Student: The target is the CHASE3 domain-containing protein from Cytobacillus praedii: MTGTPVCWTKMFKSFLSFKDFKEDLMIESDGIRGYLLSGDSIYLTDYDMARKRLHQRIEELMKTTVDNDAKQIVTELRNLHTNFEDISDSAIKFKITNNEAS

The starting binder is: NATMELASMVTEMIVNMPELTAEEIIRAIEEFYERVKRTDPRAARHAERLIELLEGGASGIEVLVEVDGQLPDDKEHLLERLFGGESA

In silico complex, binder last:
Amino acid sequence: MTGTPVCWTKMFKSFLSFKDFKEDLMIESDGIRGYLLSGDSIYLTDYDMARKRLHQRIEELMKTTVDNDAKQIVTELRNLHTNFEDISDSAIKFKITNNEAS
Amino acid sequence: NATMELASMVTEMIVNMPELTAEEIIRAIEEFYERVKRTDPRAARHAERLIELLEGGASGIEVLVEVDGQLPDDKEHLLERLFGGESA
Repeated sequence: MTGTPVCWTKMFKSFLSFKDFKEDLMIESDGIRGYLLSGDSIYLTDYDMARKRLHQRIEELMKTTVDNDAKQIVTELRNLHTNFEDISDSAIKFKITNNEAS
Repeated sequence: NATMELASMVTEMIVNMPELTAEEIIRAIEEFYERVKRTDPRAARHAERLIELLEGGASGIEVLVEVDGQLPDDKEHLLERLFGGESA
């Protein structure tokens, strides 16, 4: 990735994808943290919508990334996202259980 | 990768092992820190931050908030490697 420039069309799409990707990461993170701190379900809505968009963006990257080094990075990203979802779901269930117990 | 292992370990201890004391959780994180400090400095910094929270008396929810907050850092790092490869 870093040693060989992609064509200008792929660089342009990558720039737009990068900006959108970062925005969705922020929305996802703010959503889960907002929910854990407040219990307000509007944050879960934000989390779930951003999570689904991130899944779609990662799968698009898997389809369109041909360079082996870049593909390895995308694979790591997909693994981190899947594990993030699992960890976040556990934290959400913990929050719900604690709210019900008190 | 190592950050995710840390997050999974700490989440498991808080969610599924409520009998553990903060001291026991700190020791587990310290062992993790020692295993990764030379090979994954980002994961080591994350472990240090969790130890600081626990030493300060953070609740389980507060620790889980930090755990979830640490995970985007590694995703952002991977995105920067993927999209922004020429920085110097």

Tutor: Every structure and binding effect here is a computed prediction, not a measurement.

Student: The first round is D74E. Binder Asp74 only grazes target Leu80. Does predicted binding rise?

Tutor: Yes, it rises, and this becomes the template, our best design so far. Glu74 still only grazes Leu80, but binder Asn1 and Lys75 gain hydrogen bonds to target Glu76 and His81, respectively, and binder Pro72 reaches target Ser29. The benefit may be indirect.

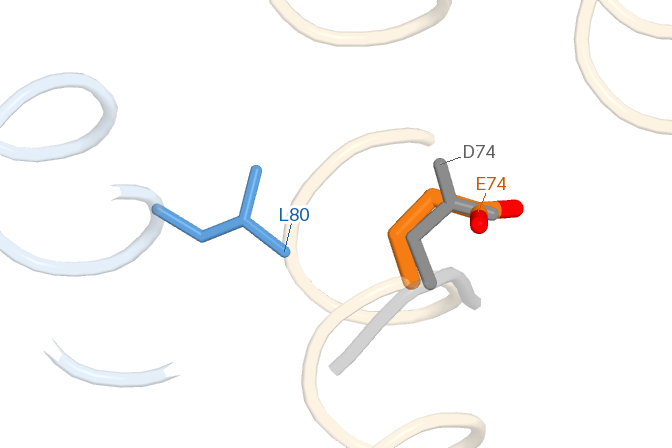
D74E beside target Leu80, with the old side chain gray, the new one orange and target residues blue. The close-ups each come from a single predicted structure, whose polar contacts are dashed; some don't hold up in repeat predictions, and the text doesn't count them.

Student: Binder Leu71 rests against target Phe84. Does L71F cost us any predicted binding?

Tutor: Yes, a great deal, and the binder can no longer be placed reliably. Perhaps the larger, rigid ring has no room beside Phe84.

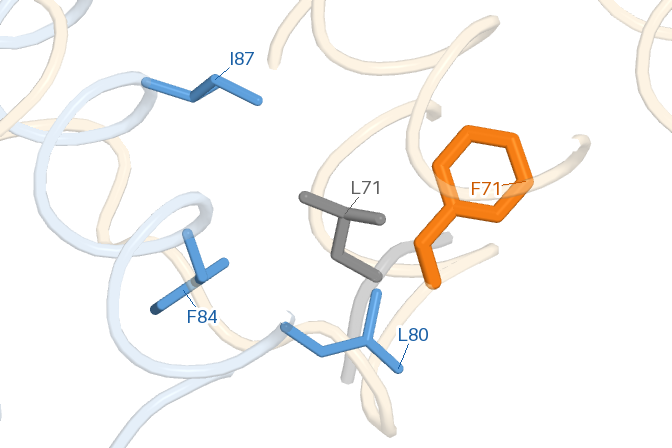
L71F overlaid on the template's pose, near target Leu80, Phe84 and Ile87.

Student: Binder Leu79 contacts target Phe18 and Phe21. Does L79V leave predicted affinity intact?

Tutor: Yes. Valine keeps both rings and adds target Leu77, while binder Glu80 gains a salt bridge to target Lys22. A smaller hydrophobic side chain seems sufficient, but without a gain the template stays.

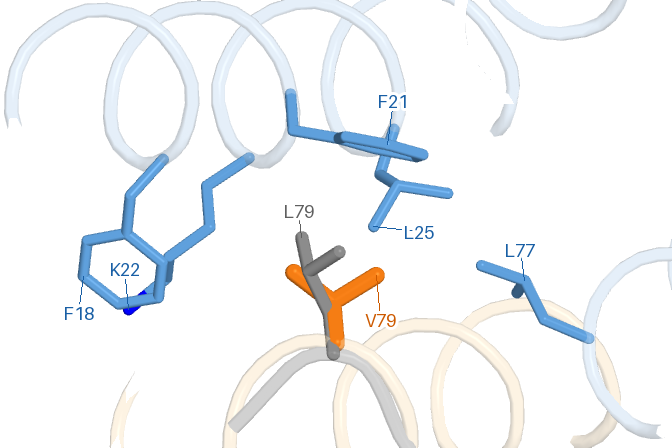
L79V among target Phe18, Phe21, Lys22, Leu25 and Leu77.

Student: Binder Gly69 brushes target Ser29 and Arg33, and binder Leu78 touches target Ile73, Glu76, Leu77 and Leu80. Before I order G69S+L78F, is it expected to hurt binding?

Tutor: Yes, badly, and no dependable complex emerges. Both substitutions add bulk and could crowd the interface, but this round cannot separate them.

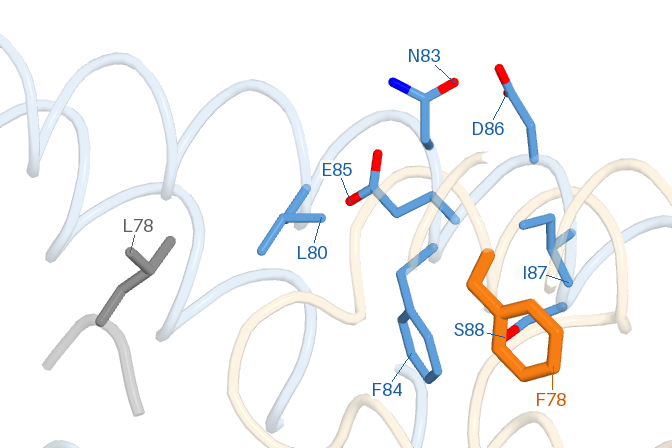
L78F overlaid on the template's pose, near target Leu80, Asn83, Phe84 and Ile87.

Student: Does modelled binding rise with L78R alone, replacing that same leucine?

Tutor: No, it falls sharply, again without a trustworthy placement. A long, charged side chain probably suits this largely hydrophobic spot poorly, despite target Glu76 nearby.

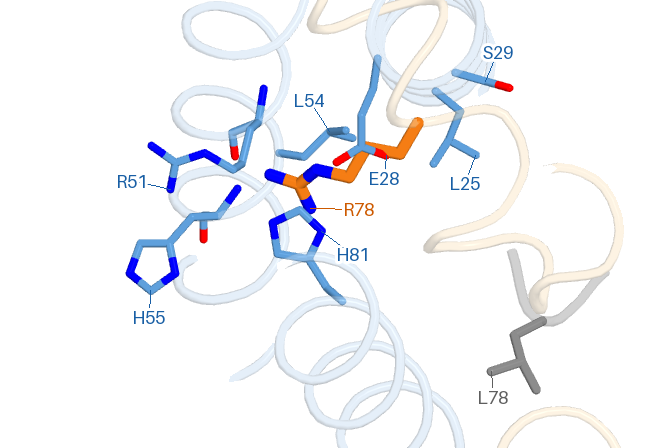
L78R overlaid on the template's pose, near target Leu25, Glu28, Ser29 and His81.

Student: Binder Pro72 lies against target Ser29 and Phe84. Is there a predicted cost to P72K?

Tutor: No, it gains binding and becomes the template. Lys72 keeps Ser29 and leaves Phe84, while binder Leu71 reaches target Ile87 and binder Leu79 reaches target Leu25 and Leu77. Proline lacks the backbone hydrogen that helices bond through, so replacing it may help the fourth helix settle.

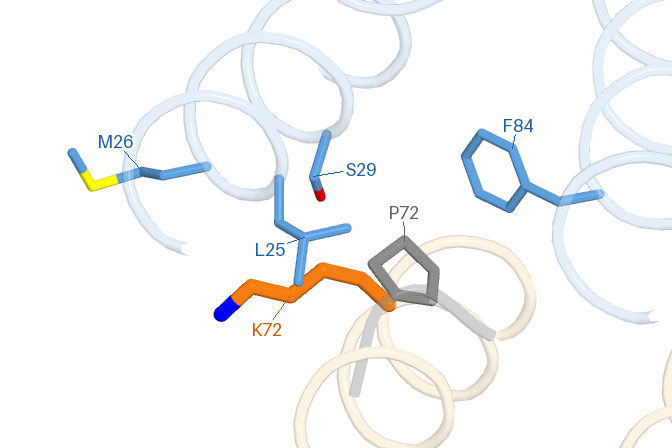
P72K near target Leu25, Met26, Ser29 and Phe84.

Student: Binder Asn1 hydrogen-bonds to target Glu76. Does computed affinity survive N1I?

Tutor: Yes, about unchanged. Ile1 trades that bond for contact with target Leu80, and binder Leu79 loses target Leu25 and Leu77. The bond looks dispensable, and the template keeps Asn1.

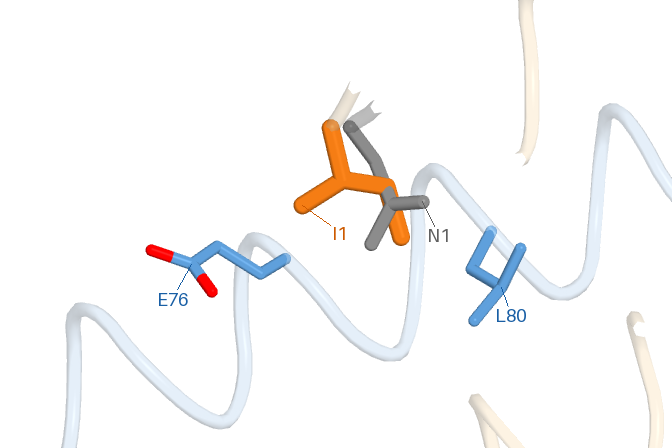
N1I beside target Glu76 and Leu80.

Student: Binder Leu64 touches target Ala91 and Phe94, and binder Leu79 touches target Phe18, Phe21, Leu25 and Leu77. Should I expect L64Q+L79Y to hurt binding?

Tutor: Yes, severely, and the binder's placement becomes uncertain. Glutamine puts a polar group on a hydrophobic patch, and tyrosine may overfill a site where valine sufficed. Either could be responsible.

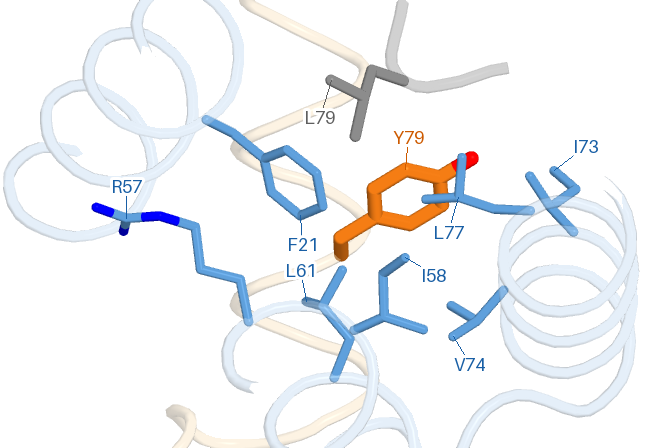
L79Y overlaid on the template's pose, near target Phe21, Leu61, Ile73, Val74 and Leu77.

Student: Binder Ile61 meets target Leu36, Phe94 and Lys95. Does I61W raise predicted binding?

Tutor: No, it falls. Tryptophan keeps those partners and adds target Asn98, but binder Leu64 loses target Ala91. The big ring may prop the neighboring surfaces apart.

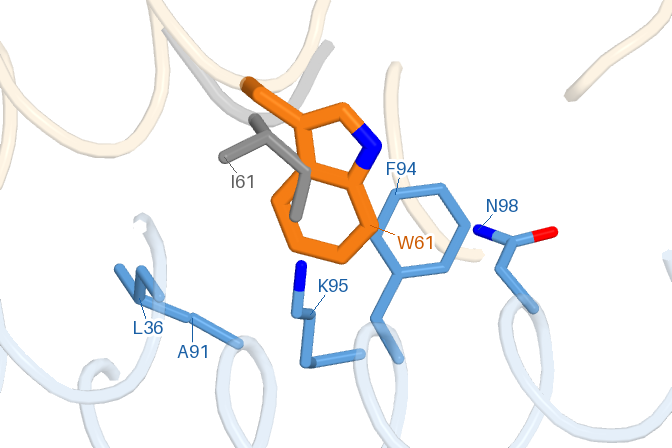
I61W among target Leu36, Ala91, Phe94, Lys95 and Asn98.

Student: Binder Lys75 lies along target Leu25, Leu77, Leu80 and Phe84, with a salt bridge to Glu28 and a hydrogen bond to His81. Does K75I cost us in the predictions?

Tutor: No, binding holds, though we keep lysine. Isoleucine loses both polar bonds and Leu77 but still touches Leu25, Leu80, His81 and Phe84, while other contacts reshuffle. Much of lysine's contribution may come from its hydrocarbon stem.

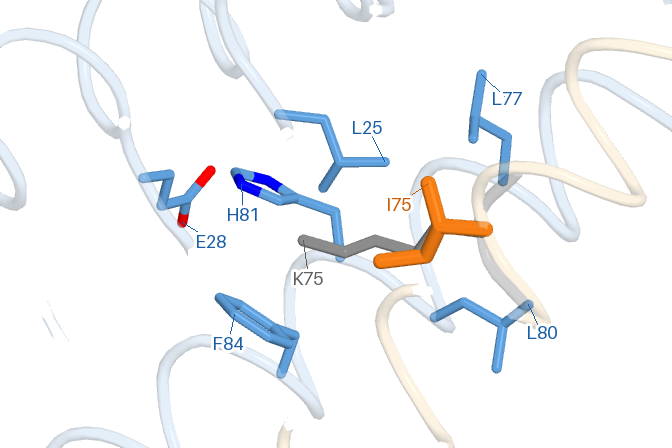
K75I among target Leu25, Glu28, Leu77, Leu80, His81 and Phe84.

Student: Binder Leu82 nestles among target Leu61, Ala70, Ile73 and Val74. Is modelled affinity intact after L82P?

Tutor: No, it drops. Pro82 leaves that pocket and touches target Thr4, and binder Lys75 loses target Leu77 and His81. Binder Leu79 and Phe83 pick up target Trp8 and Cys7, respectively. Proline probably distorts the helix end as well as removing a hydrophobic anchor.

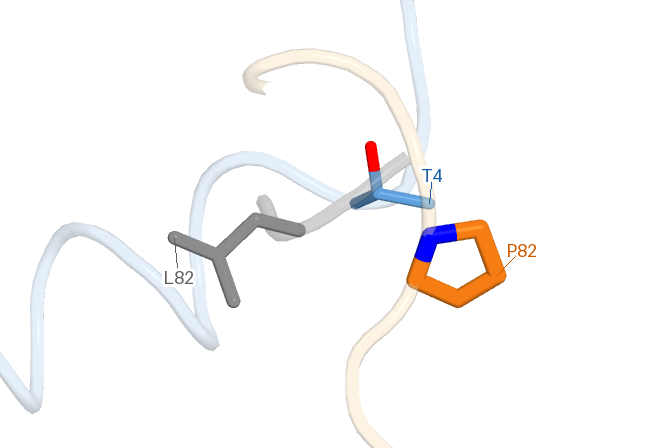
L82P beside target Thr4, with the old binder overlaid on the new pose.

Student: Binder Ser8 skims target Ile87, and binder Phe83 contacts target Ser14 and Phe18. Before I order S8I+F83H, is binding predicted to suffer?

Tutor: No, the pair is essentially neutral and is not kept. Ile8 settles against Ile87, and His83 retains only Phe18. Binder Glu80 pairs with target Lys22, while binder Leu79 loses target Leu25 and Leu77. Gains and losses may cancel.

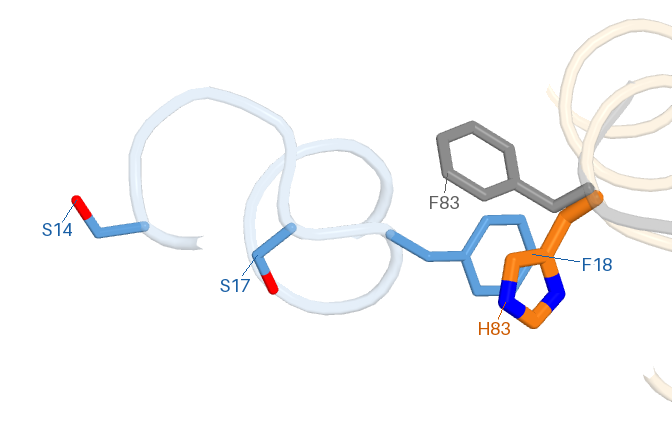
F83H near target Ser14, Ser17 and Phe18.

Student: Binder Met4 touches target Leu80 and Asn83, and binder Val65 touches target Arg33, Leu36 and Leu37. Does computed binding rise with M4S+V65W?

Tutor: No, it stays flat, so the template stands. Ser4 hydrogen-bonds to Asn83 but gives up Leu80. Trp65 keeps Arg33 and Leu37, loses Leu36 and adds a backbone hydrogen bond with Arg33. The new bonds may merely offset lost hydrophobic contact.

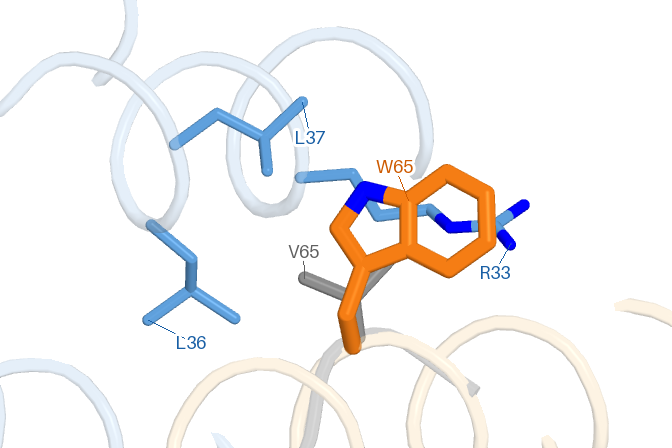
V65W beside target Arg33, Leu36 and Leu37.

Student: Binder Ser87, in the tail, has no lasting target contact. Does S87G cost any predicted binding?

Tutor: No, binding holds. Glycine just brushes target Phe18, so this position probably contributes little. Serine stays.

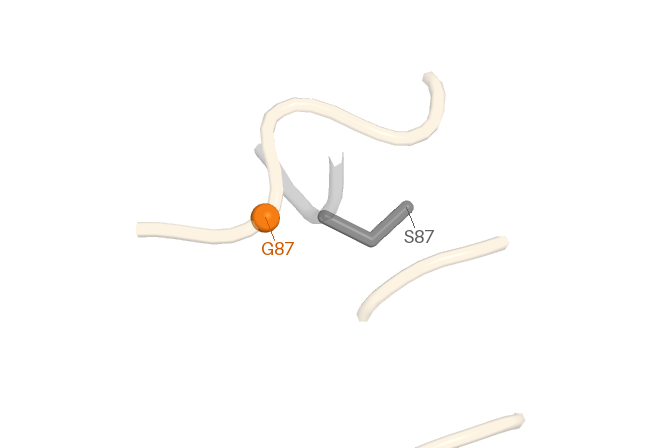
S87G, with no target residue close enough to be drawn.

Student: Binder Asp68 hydrogen-bonds to target Ser29 and touches Ile32 and Phe84. Binder Leu78 now contacts target Ile73, Glu76 and Leu77. Does D68L+L78A leave predicted affinity intact?

Tutor: Affinity actually increases, and both substitutions enter the template. Leu68 gives up the hydrogen bond, keeps Ile32 and Phe84, and adds target Ile87 and Ser88. Ala78 retains only Leu77. Elsewhere, binder Ser8 hydrogen-bonds to target Asn83, and binder Val67 takes over from Leu71 against target Ile87. Leucine plausibly suits this greasy patch better than a charge, and alanine may relieve crowding, but neither can be credited alone.

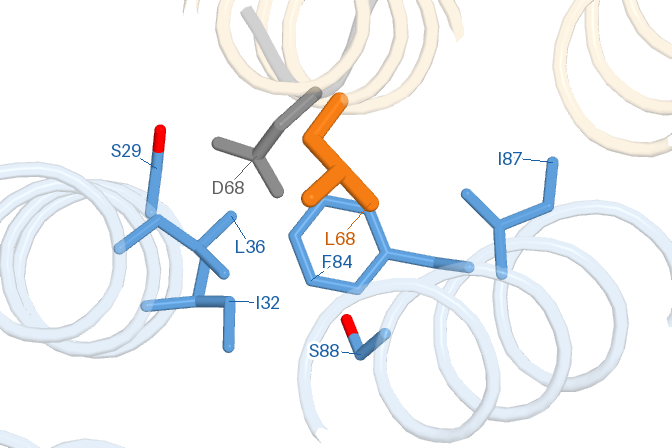
D68L among target Ser29, Ile32, Leu36, Phe84, Ile87 and Ser88.

Student: Binder Phe83 now leans only on target Phe18. Before F83L goes on my order sheet, is it expected to hurt binding?

Tutor: No, it is essentially neutral. Leucine keeps that contact, so an aromatic ring seems unnecessary. The template retains Phe83.

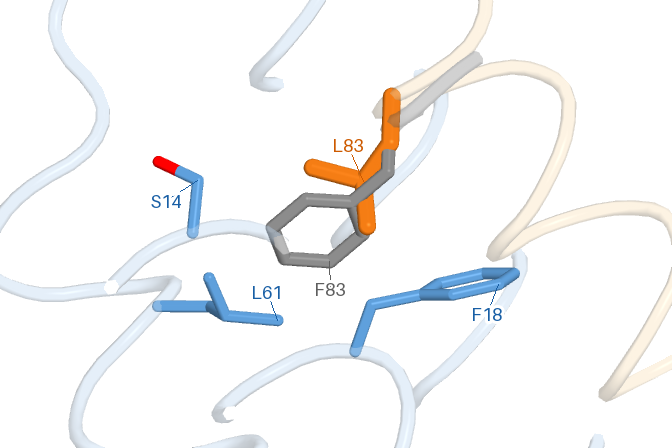
F83L near target Ser14, Phe18 and Leu61.

Student: Binder Ala7 grazes target Asn83 and Ile87, and binder Val67 rests on that same Ile87. Does A7L+V67L raise modelled binding?

Tutor: No, it stays level, and neither is kept. Leu7 only skims Ile87, Leu67 has no persistent partner, and binder Asn1 loses its bond to target Glu76. The added bulk apparently finds nothing to fill.

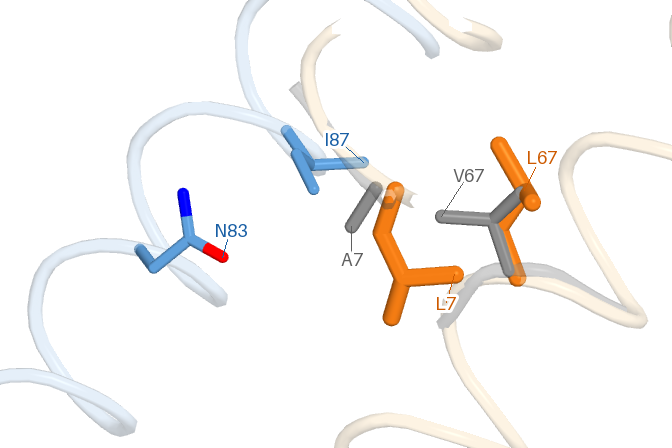
A7L+V67L near target Asn83 and Ile87.

Student: Binder Leu68 sits among target Ile32, Phe84, Ile87 and Ser88. Does L68F carry a predicted cost?

Tutor: No, binding holds. The ring also reaches target Arg33, Leu36 and Ala91, but binder Ile61, Leu64 and Val67 lose target Lys95, Ala91 and Ile87, respectively. It seems to gain at its neighbors' expense, and leucine stays.

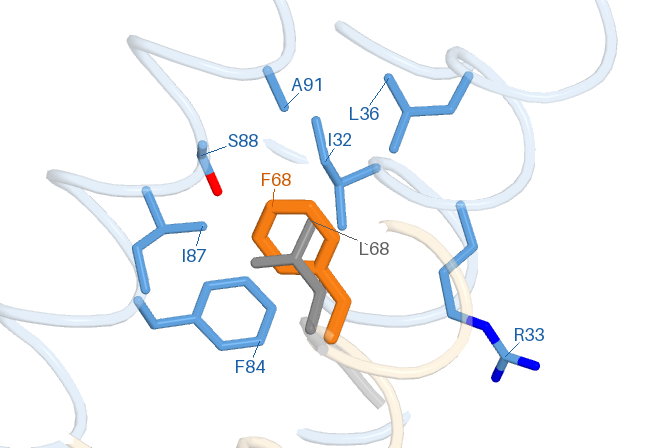
L68F among target Ile32, Arg33, Leu36, Phe84, Ile87, Ser88 and Ala91.

Student: Binder Val15 touches target Ser90 and Phe94. Is computed affinity intact with V15I?

Tutor: Yes. Isoleucine meets the same partners, so its extra carbon appears to add little. Valine stays.

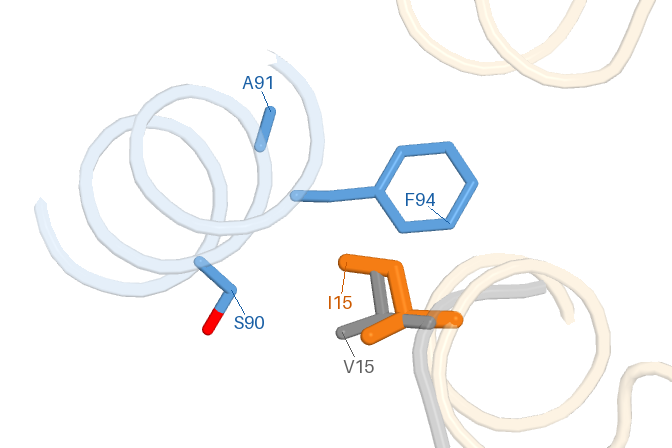
V15I beside target Ser90, Ala91 and Phe94.

Student: Which design comes out best overall?

Tutor: The one carrying D68L+P72K+D74E+L78A, which is predicted to bind far better than the start, with a confidently modelled interface: NATMELASMVTEMIVNMPELTAEEIIRAIEEFYERVKRTDPRAARHAERLIELLEGGASGIEVLVEVLGQLKDEKEHALERLFGGESA

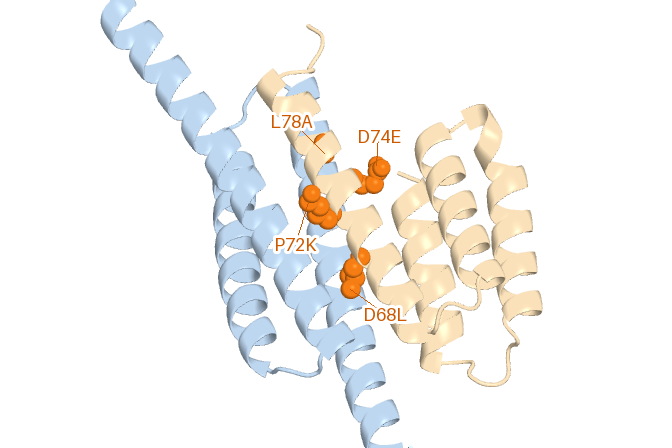
The final complex, with the target pale blue, the binder pale orange and side chains that differ from the start as orange spheres.

Student: What does this target want from a binder?

Tutor: The predictions favor a long helix presenting mostly medium-sized hydrophobic side chains. Binder Ile61 and Leu64 cover the patch around target Phe94, with Val65 beside target Leu36 and Leu37. Binder Leu68 and Leu71 meet target Phe84, leucine or valine at binder position 79 faces target Phe18 and Phe21, and binder Leu82 fills the pocket by target Ile73 and Val74. From the binder's first helix, Thr11 supports the interface at target Ile87, and Ile14 and Val15 do so at target Phe94.

On the binder, they also favor lysine over proline at 72, glutamate over aspartate at 74, and alanine at 78, at least alongside Leu68. Position 75 accepts lysine or isoleucine, and 83 accepts leucine as well as phenylalanine. They disfavor tryptophan at 61, phenylalanine at 71, arginine at 78 and proline at 82, while G69S+L78F and L64Q+L79Y count against a design only as pairs. Enlarging a side chain to reach more of the target does not by itself improve predicted binding.